# Substitutions in a minibinder against a RusA-like Holliday junction resolvase

The starting design was a 74-residue, three-helix minibinder modelled against a RusA-like Holliday junction resolvase. Every structure and every effect on binding described here came from computation rather than experiment.

Target sequence: MNKPMTIMLPIVPPTKTHQNKKIVHIGEHAKLADTKELKLVISDYLTLLKPYQPARPLTGPVSLKLAFVWPYRKSEPKKKRIGLIPKTTKPDWDNLAKTLQDVMTRLRFWEDDAQVYSASVDKWWGEEPQITITVQEGSEP

Starting design: MSIEYGQKGYKEVELSEEQEEKIAKKAREALKKKGKLSVQIVYNIIKSVVPEELSKEEALAAYKRVYQKYFFGR

Predicted structure:
Amino acid sequence: MNKPMTIMLPIVPPTKTHQNKKIVHIGEHAKLADTKELKLVISDYLTLLKPYQPARPLTGPVSLKLAFVWPYRKSEPKKKRIGLIPKTTKPDWDNLAKTLQDVMTRLRFWEDDAQVYSASVDKWWGEEPQITITVQEGSEP
Amino acid sequence: MSIEYGQKGYKEVELSEEQEEKIAKKAREALKKKGKLSVQIVYNIIKSVVPEELSKEEALAAYKRVYQKYFFGR
Repeated sequence: MNKPMTIMLPIVPPTKTHQNKKIVHIGEHAKLADTKELKLVISDYLTLLKPYQPARPLTGPVSLKLAFVWPYRKSEPKKKRIGLIPKTTKPDWDNLAKTLQDVMTRLRFWEDDAQVYSASVDKWWGEEPQITITVQEGSEP
Repeated sequence: MSIEYGQKGYKEVELSEEQEEKIAKKAREALKKKGKLSVQIVYNIIKSVVPEELSKEEALAAYKRVYQKYFFGR
């Protein structure tokens, strides 16, 4: 059984992955707009995660836990700013997870993202904006 | 604190307490004013306070130490 690895990225998670106003009259133009903004997010992830690359990719089953924390909304009363509050607005949790997982695959944290057999993704409002990633390789039979 | 795997290919830059305080103040101002802290914003903050030439990775490592010290209310 392997010990989990926890990585903390001290940034505000992407806020505008965006509610595309789809300008999809012609081909893939909406994708191009999202691709540009997504490219910046990917670049940030690559820079932040590179120092944590394992010496060799994980080859066994991988479990992921992702926690995305945004700063409390300005509309949140100060007396209610306690701990983590569920974020029930966009961005969607699956889009957040896919981008981050794709970057970690590109950085060779594992050989193939199919190795990720279990994942959890939390979205929060909180006092300390950050992204926390916990990676655990399962026991081999 | 979790156990980290992998390679660390950057130098740890020493920061004075004065530099740490300036970085934390600028980061809080950026968060209030812009609502975001990206790699580029953090890098620019570090460059404005630290005279040494730093790679982005070195700057982010230094910032992470300041973030952990100041954003957790200590």

Binder helix 3 lay across the target, with L60 against target T47 and L48, and Y63, K64, Y67 and Q68 around target M8 and P10. V39 in helix 2 met target D44 and L48, while L31 in helix 1 rested on target P71 and P129. Loop residues Y5 and L37 reached target M5 and V12, respectively. Below, residues belong to the binder unless labelled as the target's.

## 1. K64G

The predicted binding outlook for K64G was strongly negative. K64 had lain against target M8 and P10 and hydrogen-bonded to target Y52 and the M8 backbone. The variant could not be placed reliably, plausibly because glycine removes that side chain and also destabilizes helices.

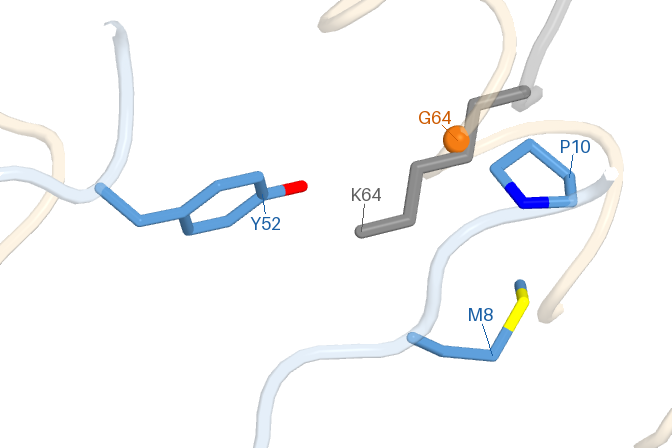
K64G, with the old side chain in gray, the new residue in orange and target M8, P10 and Y52 in blue. Here and below, any dashes link polar atoms that lie close in one sampled model; the discussion ignores those that don't recur across predictions.

## 2. Q7Y/K64G

Q7Y/K64G was compared with the best design so far, still the start, and its predicted binding was judged far worse. Loop residue Q7 had only grazed target P51 and Y52. No dependable binding mode emerged, so tyrosine there apparently could not offset the loss of K64.

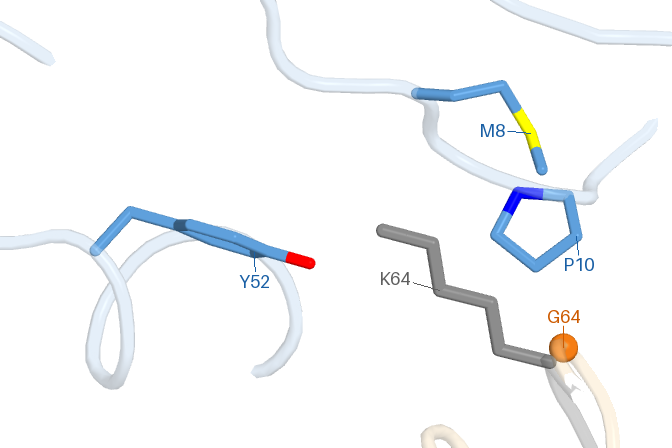
K64G in the double variant, overlaid on the earlier pose beside target M8, P10 and Y52.

## 3. I3V/E4N

Relative to the start, I3V/E4N made a poorer predicted binder. I3 and E4, in the N-terminal loop, had made only glancing contact with target K3 and M5. The variant's placement was uncertain, and those marginal contacts did not explain the decline.

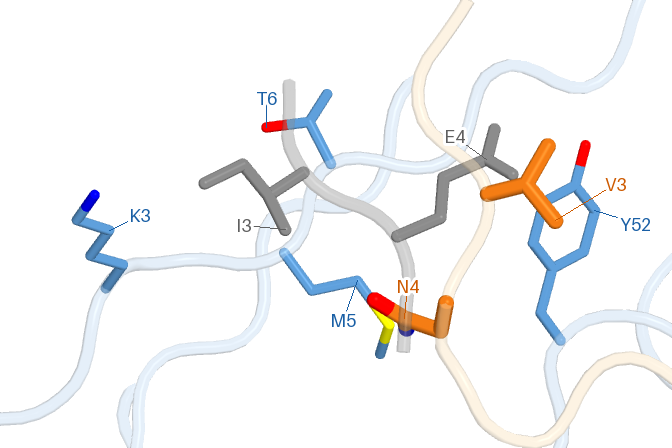
I3V/E4N overlaid on the earlier pose, with target K3, M5, T6 and Y52.

## 4. V39H

V39H amounted to a large downgrade in modelled binding. V39 had nestled against target D44 and L48, its backbone hydrogen-bonded to the aspartate. The variant had no reliable pose, suggesting that a bulkier, polar ring fitted poorly against this target helix.

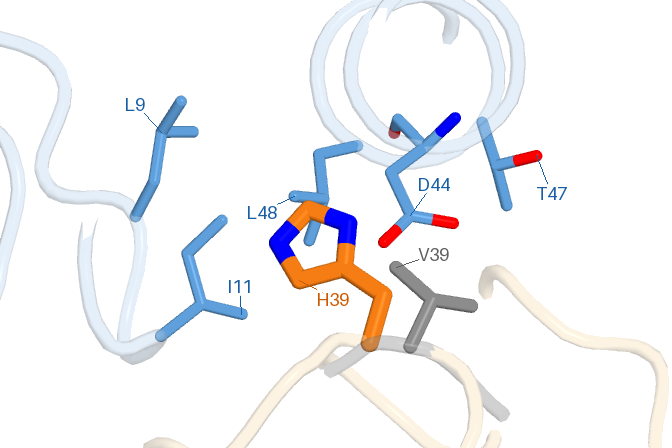
V39H overlaid on the earlier pose, with target I11, D44, T47 and L48.

## 5. E4M/F72N

The computed outlook for E4M/F72N was roughly neutral, and the start was retained. M4 lost the faint contact of E4 with target M5. In helix 3, F72 had skimmed target E128, whereas N72 hydrogen-bonded to it through the binder backbone. Packing of L31 on target P71 and Q68 on target M8 disappeared, perhaps cancelling any gain.

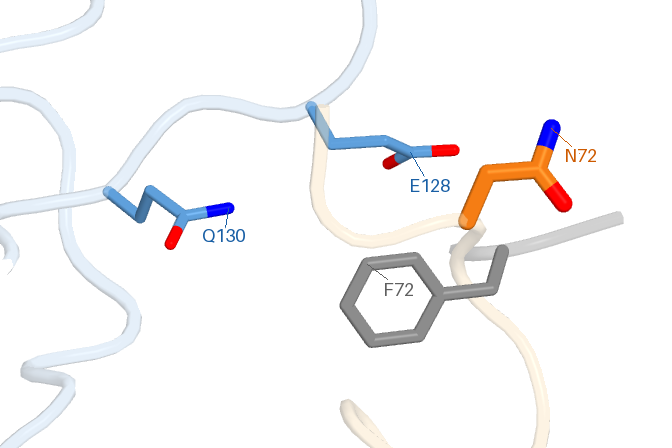
F72N with target E128 and Q130.

## 6. K36Y

Assessed against the start, K36Y was predicted to bind far worse. Loop residue K36 had only brushed target V12, yet the tyrosine variant could not be positioned with confidence. The contacts left so large an effect unexplained.

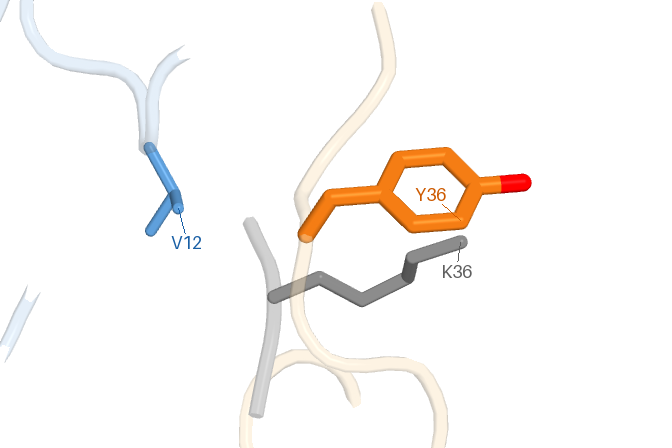
K36Y with target V12.

## 7. L31M

Relative to the best design so far, L31M gave a poorer binder in the model. L31 had rested on target P71 and P129, and the variant's pose was uncertain. Branched leucine may fit these proline rings better than the more flexible methionine.

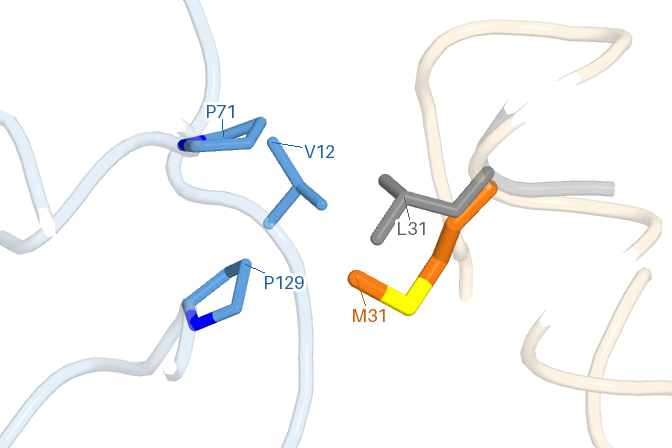
L31M with target V12, P71 and P129.

## 8. F72L

F72L represented a large upgrade in predicted binding and became the best design so far. Leucine settled against target E128, which phenylalanine had hardly reached, and K56 gained contact with target T47. The smaller side chain may have seated helix 3 better, although Y67 lost hydrogen bonds to target E128 and Q130, and Q68 left target M8.

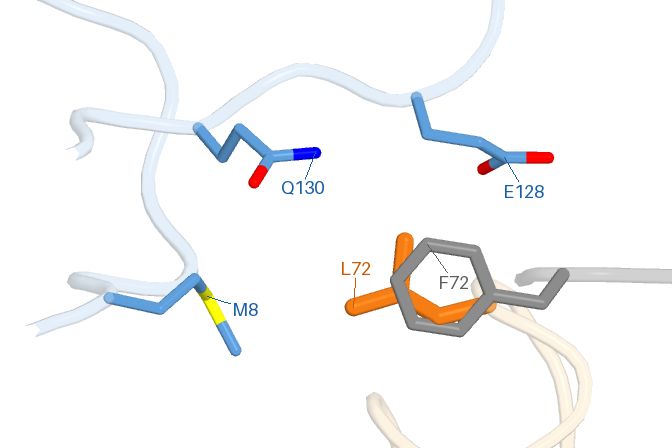
F72L with target M8, E128 and Q130.

## 9. V39M/K64I

On the F72L background, the predicted outlook for V39M/K64I was strongly negative. M39 preserved valine's contacts, while I64 kept target P10 but lost target M8 and the hydrogen bond to target Y52. Y63 gained a hydrogen bond to the target P10 backbone, and G6 lost its backbone pairing with target Q53. The contacts pointed toward position 64, but neither substitution was tested alone.

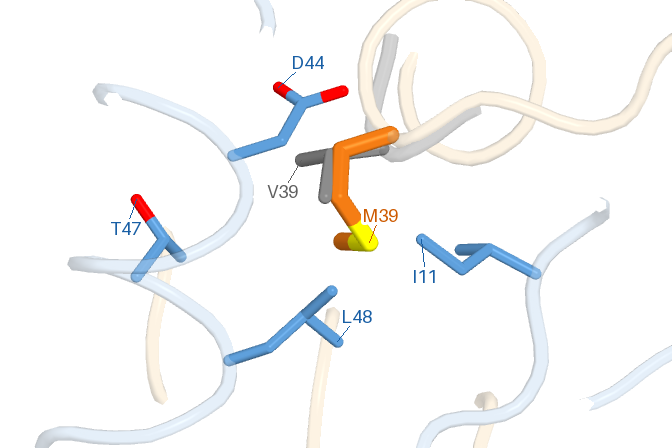
V39M with target I11, D44, T47 and L48.

## 10. K64G

K64G was evaluated again, now in the F72L design, and its computed binding was judged far worse. Glycine scarcely reached target M8 and P10 and offered no hydrogen bond to target Y52. V39 also lost its bond to target D44. New contact between E57 and target T47 evidently did not compensate.

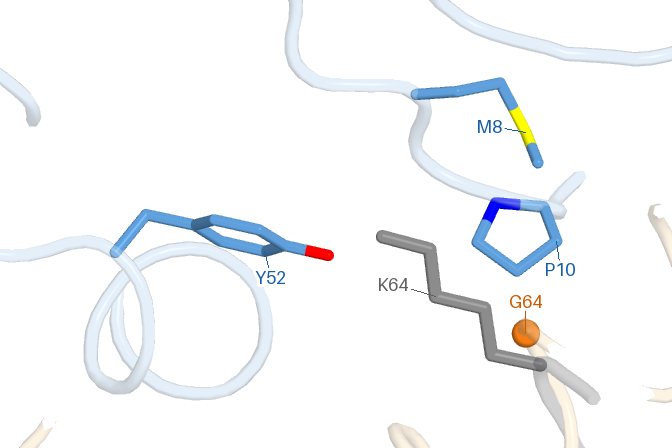
K64G with target M8, P10 and Y52.

## 11. K36G

Relative to the F72L design, K36G made a poorer predicted binder. Both residues only grazed target V12, but neighbouring L37 lost its packing there, and K56 left target T47. Glycine may have loosened the loop that positions L37.

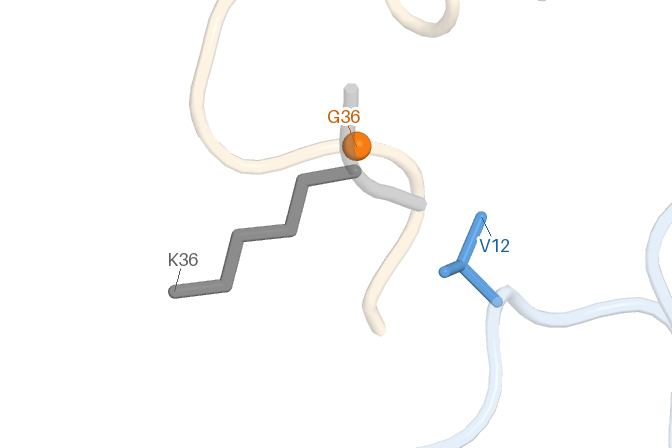
K36G with target V12.

## 12. Y67G

Y67G was a large downgrade to expected binding. Y67 had covered target M8 and P10 and hydrogen-bonded to the target P129 backbone. No trustworthy pose remained, consistent with the loss of an anchor that combined a nonpolar ring with a polar tip.

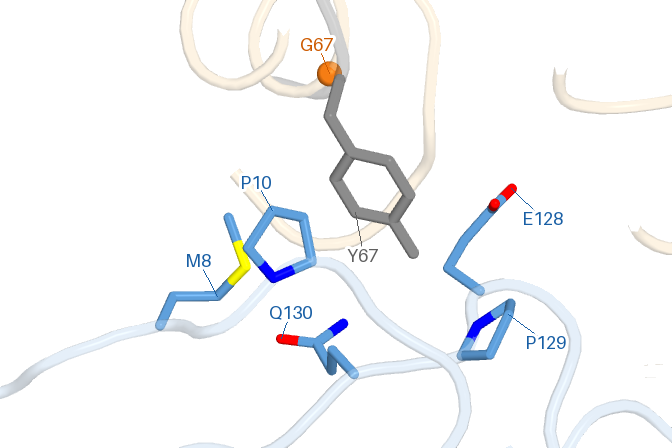
Y67G overlaid on the earlier pose, with target M8, P10 and P129.

## 13. S38Y/L60M

The modelled outlook for S38Y/L60M was positive, and both substitutions were carried forward with F72L. Loop residue Y38, like serine, only skirted target I11 and D44, while M60 kept target L48 but lost target T47. The G6 backbone bond to target Q53 disappeared, as did packing of L37 on target V12 and K56 on target T47. These changes did not explain the gain, and neither substitution could be credited alone.

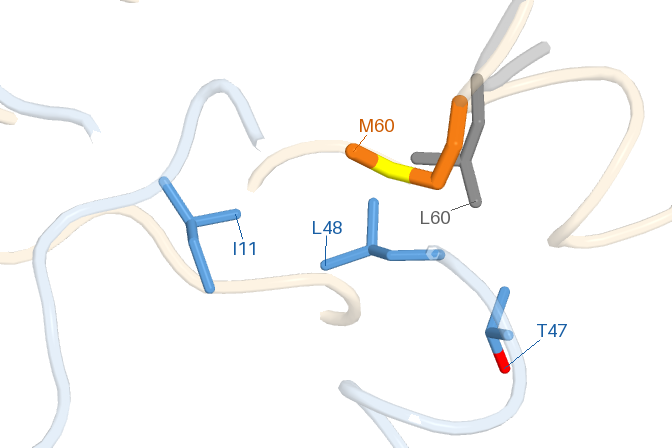
L60M with target I11, T47 and L48.

## 14. A61L

Compared with the best design so far, A61L was predicted to bind better and was kept. Alanine at this helix 3 position had made no consistent contact. Leucine reached target P51 and Y52, and E57 also gained contact with that proline. The longer side chain probably buried more of these two rings.

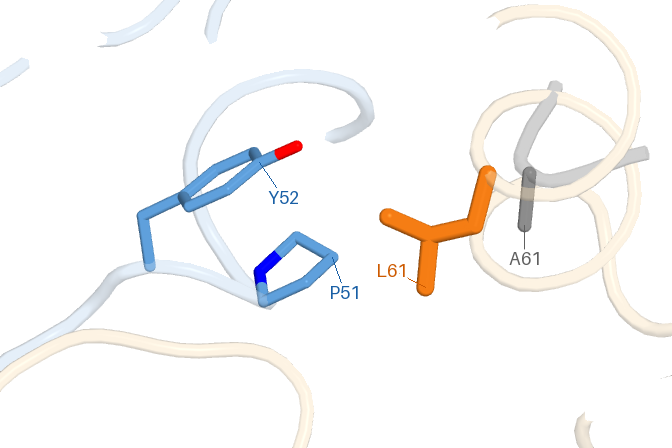
A61L with target P51 and Y52.

## 15. K32L/L61V

Relative to the design carrying A61L, K32L/L61V made a much poorer predicted binder. The shorter V61 held target P51 but lost target Y52, and L32 in helix 1 gave up lysine's faint contact with target K74. Target E128 lost its salt bridge with R28 and its contact with F71. Either substitution could have contributed.

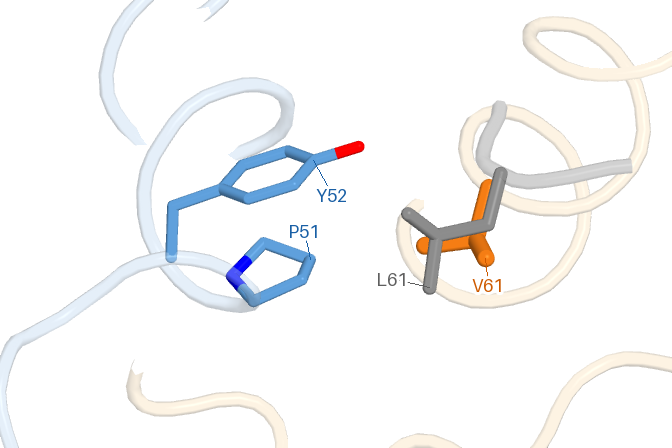
L61V with target P51 and Y52.

## 16. L61F

L61F counted as a downgrade in computed binding. Phenylalanine met target P51 and Y52 just as leucine had, so the contacts alone gave no explanation. Its rigid ring may have matched this surface less closely.

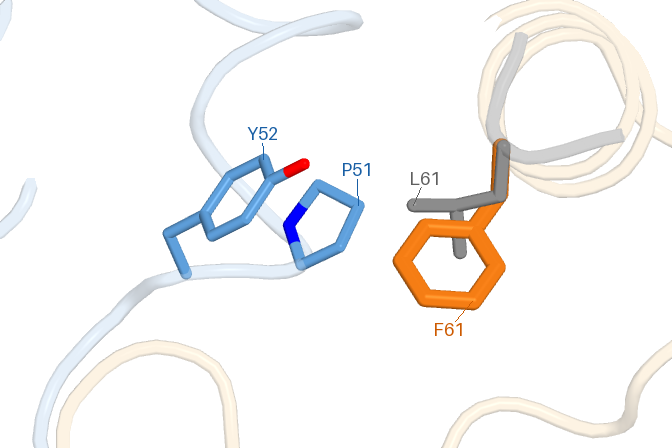
L61F with target P51 and Y52.

## 17. K56L/Y67E

The predicted outlook for K56L/Y67E was strongly negative. K56 in helix 3 had by then only brushed target T47, whereas Y67 still engaged target M8, P10 and P129. The variant could not be placed reliably. A charge facing this nonpolar patch was a plausible cause, although Y67E was not tested alone.

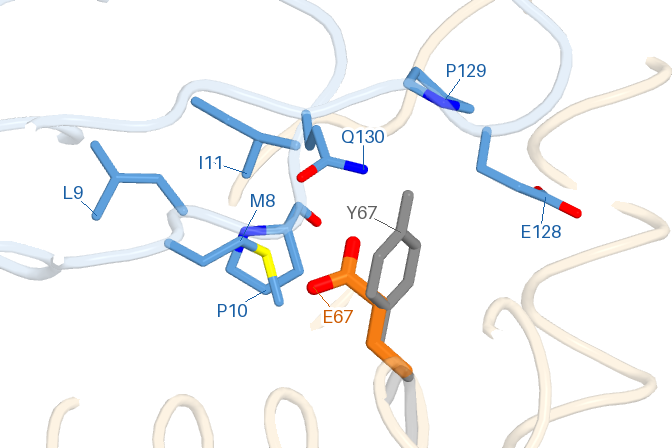
Y67E overlaid on the earlier pose, with target M8, P10, E128 and P129.

## Final design and the target's preferences

The best design overall was variant 14, carrying S38Y/L60M/A61L/F72L. It was predicted to bind far better than the start, with a confidently modelled interface.

Final design: MSIEYGQKGYKEVELSEEQEEKIAKKAREALKKKGKLYVQIVYNIIKSVVPEELSKEEAMLAYKRVYQKYFLGR

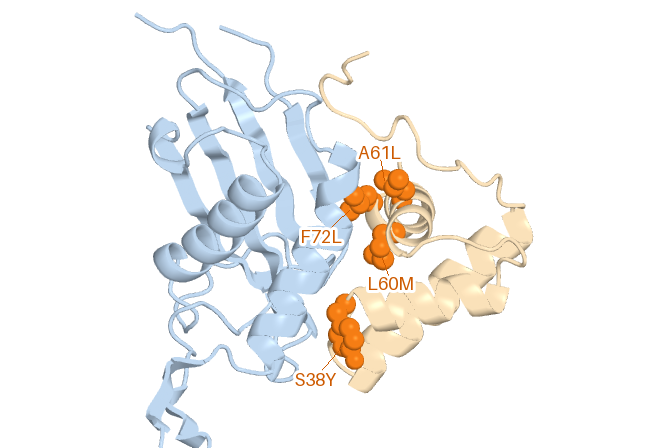
The final complex, with the target in pale blue, the binder in pale orange and side chains that differ from the start as orange spheres.

The predictions favored an interface carried by helix 3. Position 64 suited lysine, long enough to lie against target M8 while hydrogen-bonding to target Y52. Position 67 suited tyrosine, covering target M8 and P10 and bonding to the target P129 backbone. Leucine was the best residue tried at 61, against target P51 and Y52, and at 72, against target E128.

Around that core, the models favored compact valine at 39 against target D44 and L48, leucine at 31 against target P71 and P129, and lysine at 36, beside the backbone pairing of L37 with target V12. Y38 and M60 were supported only as a pair.

The predictions argued against glycine at 36, 64 or 67, tyrosine at 36, histidine at 39 and methionine at 31. Phenylalanine ranked below leucine at both 61 and 72, suggesting that side-chain fit mattered more on this surface than hydrophobic bulk.